Engineer: The target is a thioredoxin domain-containing protein from Desulfobacteraceae, possibly just one domain of it: MKYKKRTITLILLACSLTFAWAATPEKTTRITWTTYEKGMAMAEKQNKKIFLYFHADWCTYCKKMELTTFKDKGIIDYLNKNYIAITVDSDREKKIASRFGVRGLPTTWFLKSDSGKLSSMPGYIDANRLLTILKFINTESYEKMSYQDFKATL

The starting binder is a nanobody, numbered sequentially along its chain: QVQLQESGGGSVQAGGSLRLSCVASGSLYHKFQVDWYRQAPGKQRELVAGINLLDVISYGDFVKGRFTISRDNAKNTVYLQMDSLKPEDTAVYYCAATRISSASSVYIYWGHGTQVTVSS

The two are predicted to dock like this:
Amino acid sequence: MKYKKRTITLILLACSLTFAWAATPEKTTRITWTTYEKGMAMAEKQNKKIFLYFHADWCTYCKKMELTTFKDKGIIDYLNKNYIAITVDSDREKKIASRFGVRGLPTTWFLKSDSGKLSSMPGYIDANRLLTILKFINTESYEKMSYQDFKATL
Amino acid sequence: QVQLQESGGGSVQAGGSLRLSCVASGSLYHKFQVDWYRQAPGKQRELVAGINLLDVISYGDFVKGRFTISRDNAKNTVYLQMDSLKPEDTAVYYCAATRISSASSVYIYWGHGTQVTVSS
């Protein structure tokens, strides 16, 4: 009798640990990109900040960012958890690129969940710099301190 | 809620330098995008330089490396260092602080302006 109860308990505990493991982030190996209109609606509905990425096929530094920064596990995990990530092809979506004053590529914009423009960063951004910026915006630390002061806390 | 005061304007010979200051009243100056604009008589107001929330700096095309914007958050002050001044830089210089509260709520606070006059 004692061995059957312990065996059943161990099986149930193993199943519980298995379910917890299946719910963890091993399934997120890339950034979940969305389109502009869909992403704006999702951000408002989910009350999430927006990471708005402008690119084009001819943009060499865009390719570099896509192959380096956007492959970083820390970036993938933080963006997928905390932001709605929107990709915009600036050649195909010229009205959107104009609305954001995009003059060079890549360009990254950070928005509030209701599309309010917070700030932008032109050019290539490495993973360490981007993660710092993502945290500064997501925690709303800009309400309390400068970006330079925020960096000093890390 | 934010009041801006420009200073450091004046008259200078061509090739000279001036340093403009924009001091904000209030404790949250770091929350704003801060821009310098200029307006010459009979011309439209034009962007000179700006610094955003992430300390990204932009300049108007006419600046061509002659001006430098910087920010001192401890002093609630944004500076415009103007070097190699030309007579065509003669204008009233304004600072502006912009805060976006939402997509529909944008607050812009203007200073009163400071005169810069460059003699040939």

Analyst: Every structure and change in binding here is a computed prediction, unconfirmed by measurement.

Engineer: The binder's N52, in CDR2, hydrogen-bonds to the target's S119 and the backbone of S120. Is N52L expected to increase affinity?

Analyst: No; a large decrease is expected, and no reliable pose emerges. Leucine's side chain cannot form hydrogen bonds, so it probably removes an anchor on this target strand.

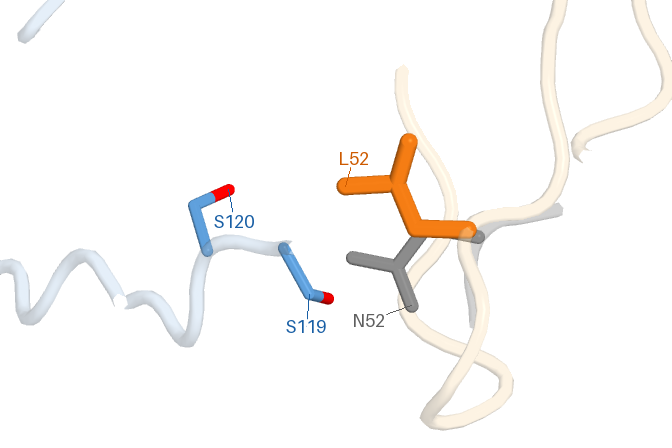
N52L beside target S119 and S120, with the old side chain gray, the new one orange and target residues blue. These views use one predicted model apiece and draw its polar contacts as dashes; the description keeps to bonds found in a majority of the models.

Engineer: Next door, L53 rests against the target's S119. Could L53M give a tighter hold?

Analyst: No, the predicted hold stays similar. Methionine also reaches the target's L118 and Y142, while the binder's R99 loses its salt bridge to target E143. Either hydrophobic side chain seems to fit.

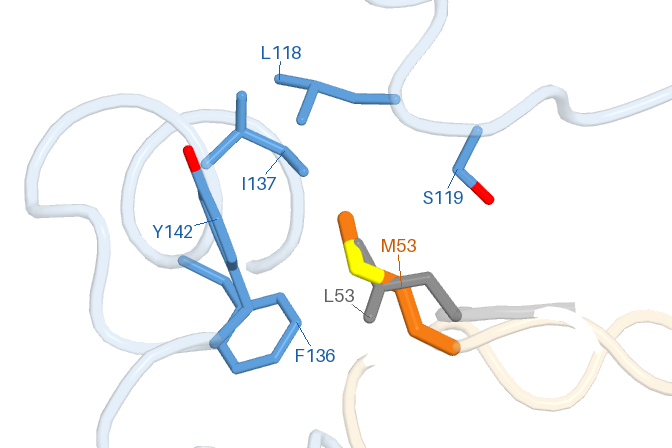
L53M with target L118, S119, F136, I137 and Y142.

Engineer: S102, in CDR3, only grazes the target's D114 and G116. If the running best, still the starting design, acquires N52L+S102N, which way would binding move?

Analyst: Sharply downward, most likely, again without a trustworthy pose. N52L does that alone, so we learn little about S102N.

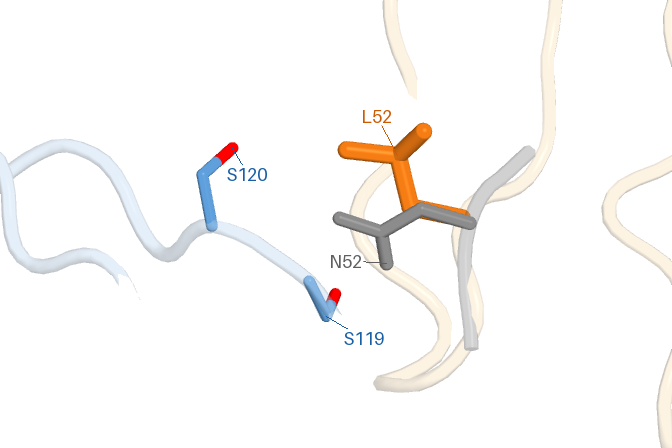
N52L, from the paired variant, with target S119 and S120.

Engineer: K31, in CDR1, forms a salt bridge with the target's E143, and V56, in CDR2, packs against its M121 and P122. Is K31R+V56A expected to raise affinity?

Analyst: Yes, an increase is expected, and this becomes the running best. Arginine keeps the salt bridge, while alanine only brushes target S120, M121 and P122. The contacts don't explain the gain, and neither replacement can be credited alone.

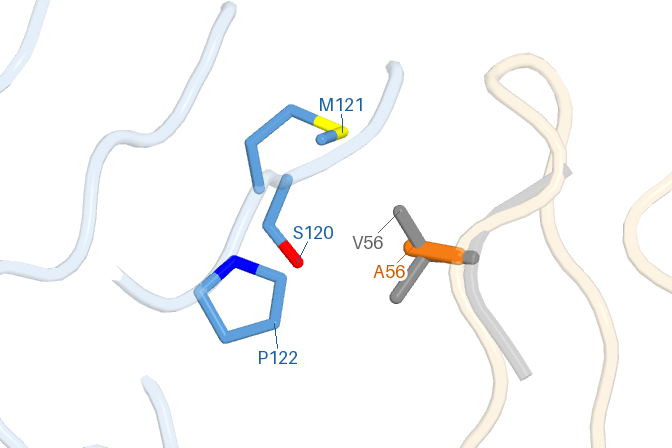
V56A with target S120, M121 and P122.

Engineer: In CDR3, I100 lies against the target's G116 and K117, while I108 makes no lasting contact. Could I100A+I108L tighten the hold?

Analyst: No, the modelled hold is much the same. A100 still touches K117, and L108 stays clear of the target. Bulk at position 100 appears dispensable.

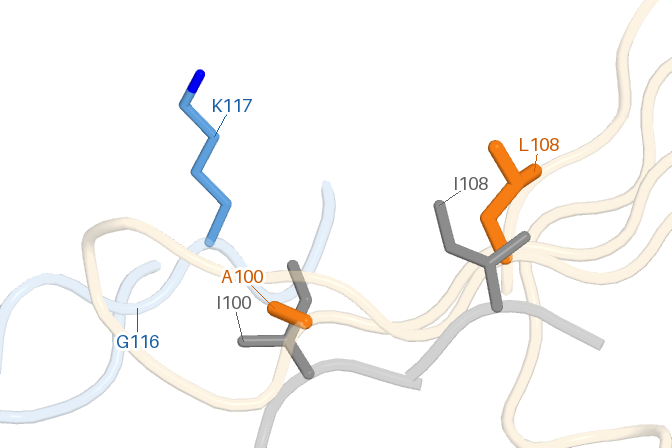
I100A+I108L with target G116 and K117.

Engineer: Also in CDR3, S101 has a backbone hydrogen bond with the target's K112, and Y107 has no steady partner. Where would S101G+Y107P move binding?

Analyst: Upward, most likely, so both are carried forward. The backbones of G101 and S102 now hydrogen-bond to the backbone of target K117. The binder's I100 gains target L118 and its L53 gains F136, although its R99 loses the salt bridge to E143. P107 makes no steady contact. Glycine's flexibility and proline's rigidity may together reshape the loop, but their shares can't be separated.

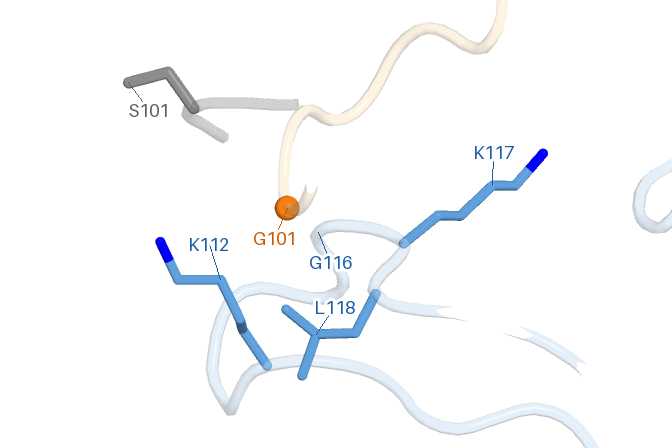
S101G with target K112, G116, K117 and L118, the old binder laid onto the new pose.

Engineer: Y29, in CDR1, has no persistent contact with the target. Should we expect Y29F to increase affinity?

Analyst: No; no change is expected. Phenylalanine doesn't engage the target either, so the missing hydroxyl probably had no role there.

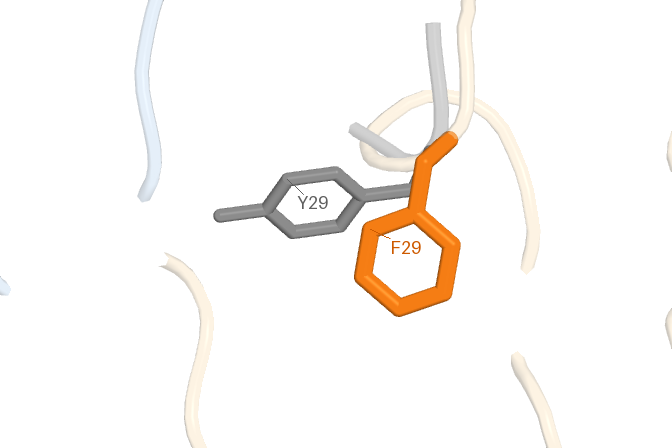
Y29F, with no target residue near enough to draw.

Engineer: I100 now sits against the target's L118. Could I100A alone strengthen the hold?

Analyst: No, the predicted hold is similar. Alanine still reaches L118. The binder's S102 loses its bond to target K117, while its H30 gains hydrogen bonds to the backbones of target Y142 and M145. Those shifts may offset each other.

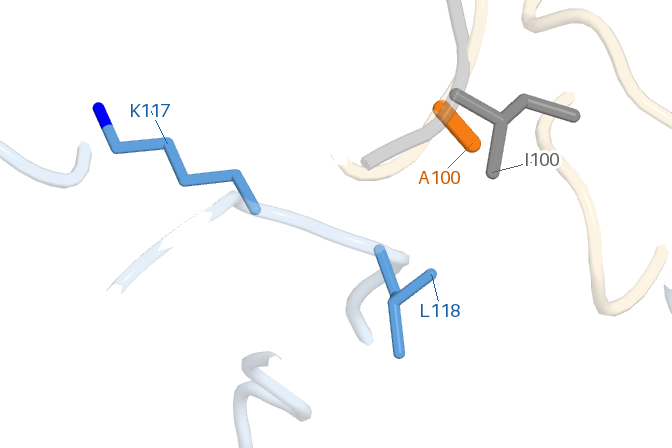
I100A with target K117 and L118.

Engineer: S102 bonds to the target's K117, backbone to backbone. Which direction would binding take with S102W?

Analyst: Probably none; it stays flat. Tryptophan keeps that bond and adds no contact, suggesting that the backbone does the work.

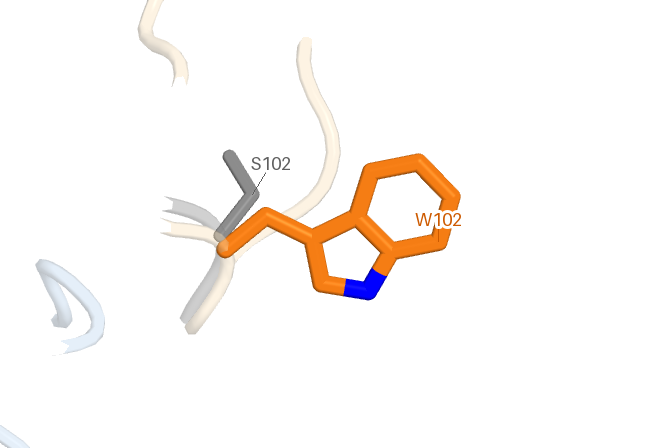
S102W, with no target residue within drawing range.

Engineer: H30, in CDR1, leans on the target's K144. Is H30K expected to improve affinity?

Analyst: Yes, an increase is expected, and K30 joins the running best. Yet lysine has no steady target contact, and the binder's R31 loses its salt bridge to target E143. The contacts don't account for this gain.

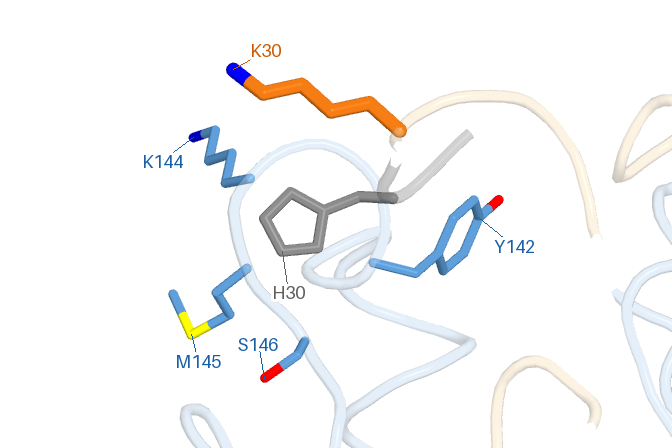
H30K with target Y142, K144, M145 and S146.

Engineer: N52 still hydrogen-bonds to the target's S119 and S120. Could N52H give a firmer hold?

Analyst: No, a much looser hold is predicted. Histidine packs against target W109 and S119 without making those bonds, and the binder's L53 slips from S119 to L118. Considering leucine too, the site seems to need asparagine's particular size and bonding geometry; polarity alone isn't enough.

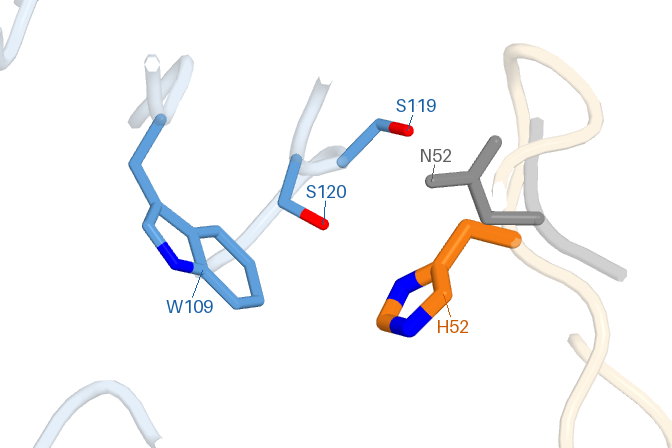
N52H with target W109, S119 and S120.

Engineer: L54, in CDR2, nestles among the target's F110, S119, M121, I133, F136 and Y147. G101 bonds to the backbone of target K117. Where would L54V+G101A send binding?

Analyst: Steeply downward, most likely. Valine no longer reaches F110 or S119. A101 keeps its bond to K117, but S102 loses its own. The shorter valine may underfill a hydrophobic pocket, or alanine may strain the loop, or both.

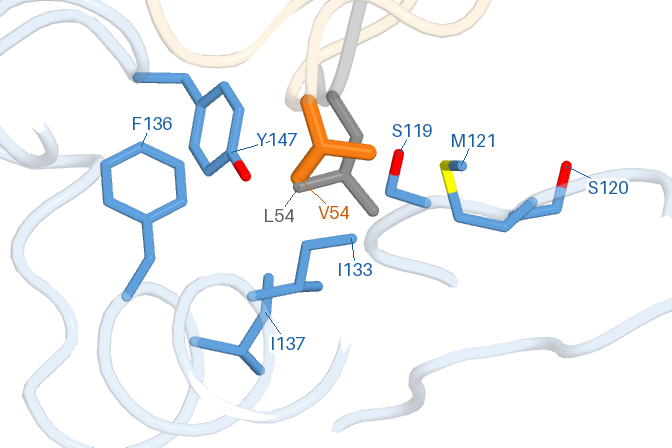
L54V with target S119, S120, M121, I133, F136, I137 and Y147.

Engineer: Beside that pocket, L53 touches the target's S119, F136 and Y142. Is L53S+L54F expected to increase affinity?

Analyst: No; a large decrease is expected. Serine merely skims target F136 and Y147, while phenylalanine keeps leucine's partners and adds I137. The CDR3 backbone bonds to target K117 vanish, as does a salt bridge between the binder's framework D61 and target R103. Lost packing at 53 and extra bulk at 54 may shift the whole binder.

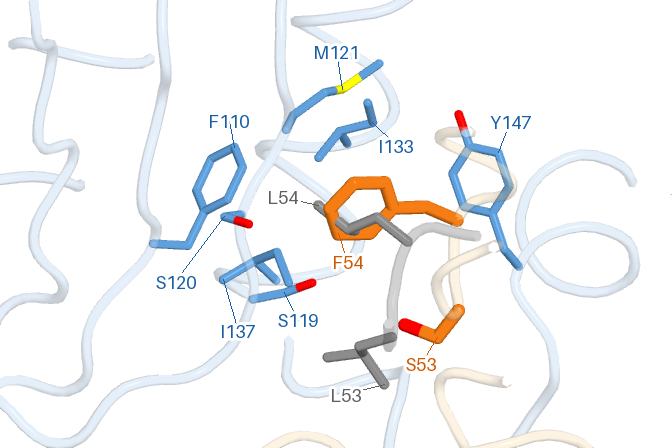
L53S+L54F with target F110, S119, S120, M121, I133, I137 and Y147.

Engineer: Could L54N, on its own in that same pocket, tighten the hold?

Analyst: No, the predicted hold is far looser, with no dependable pose. Asparagine is near leucine in size, so the likely trouble is burying a polar amide among nonpolar side chains.

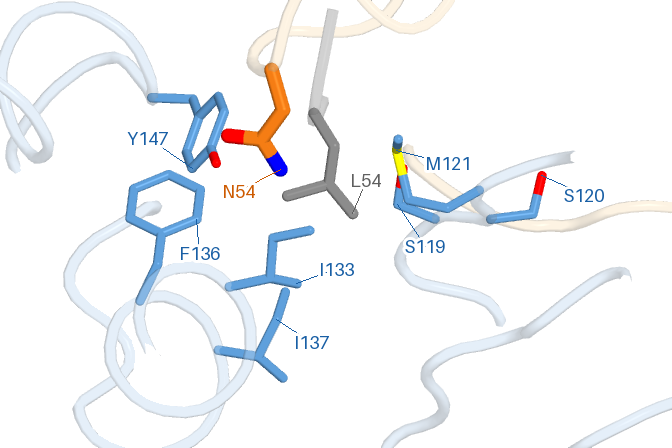
L54N laid onto the earlier design's pose, with target S119, S120, M121, I133, F136, I137 and Y147.

Engineer: Back at S102, with its backbone bond to the target's K117, how would binding move with S102G?

Analyst: Probably nowhere. The bond survives with glycine as it does with tryptophan, so side-chain size seems to matter little here.

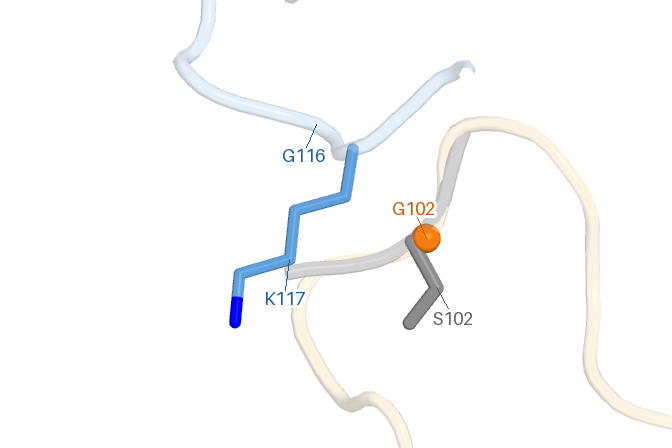
S102G with target G116 and K117.

Engineer: D55, in CDR2, hydrogen-bonds to the target's Q148. Is higher affinity expected from D55N?

Analyst: No; it is expected to stay about level. Asparagine only lightly touches target Y147 and Q148, so the lost bond and charge apparently contribute little.

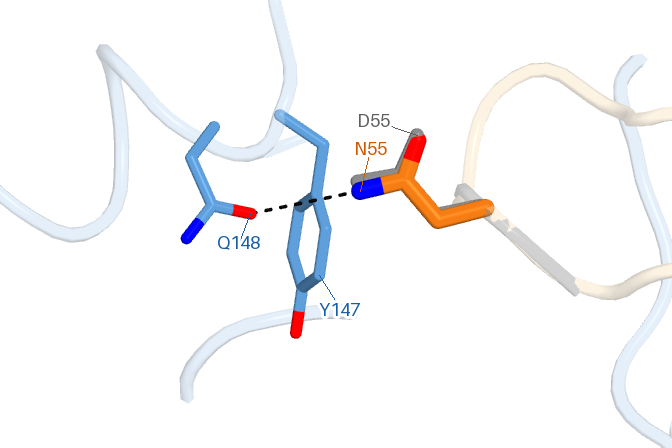
D55N with target Y147 and Q148.

Engineer: L54 occupies the hydrophobic pocket, and S105, in CDR3, hydrogen-bonds to the target's K117. Could L54F+S105R give a tighter hold?

Analyst: No, a looser hold is predicted. Phenylalanine gains target S120 and I137 but loses Y147. Arginine packs against target W109 and K117 without the hydrogen bond. Crowding in the pocket or a positive charge beside lysine could each be responsible.

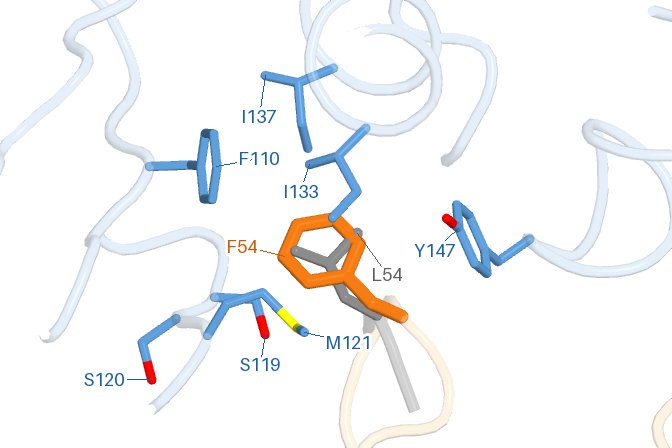
L54F with target F110, S119, S120, M121, I133, I137 and Y147.

Engineer: Which design comes out best overall?

Analyst: The one carrying H30K+K31R+V56A+S101G+Y107P. It is predicted to bind far better than the start, with a confidently modelled interface: QVQLQESGGGSVQAGGSLRLSCVASGSLYKRFQVDWYRQAPGKQRELVAGINLLDAISYGDFVKGRFTISRDNAKNTVYLQMDSLKPEDTAVYYCAATRIGSASSVPIYWGHGTQVTVSS

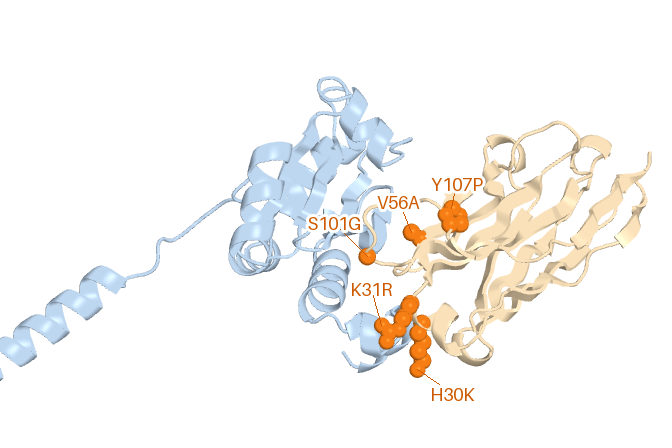
The final complex, target pale blue and binder pale orange, with side chains that differ from the start as orange spheres.

Engineer: What does this target want from a binder?

Analyst: The predictions favor an anchor in CDR2: asparagine at 52 bonding to the target's S119 and S120, a hydrophobic leucine or methionine at 53, and leucine at 54 in the pocket lined by target F110, M121, I133, F136 and Y147.

They also favor a CDR3 whose backbone bonds to target K117, as seen with G101 and P107 together. Binder positions 29, 55, 100 and 102 tolerate the replacements tried singly. K30 is favored, as is R31 together with A56, for reasons the contacts leave unclear. The binder's D61 pairs with target R103, but is never varied.

The predictions argue most clearly against leucine or histidine at 52 and polar asparagine at 54. Valine or phenylalanine at 54, serine at 53, alanine at 101 and arginine at 105 also warrant caution, though each appears only in paired replacements predicted to weaken binding.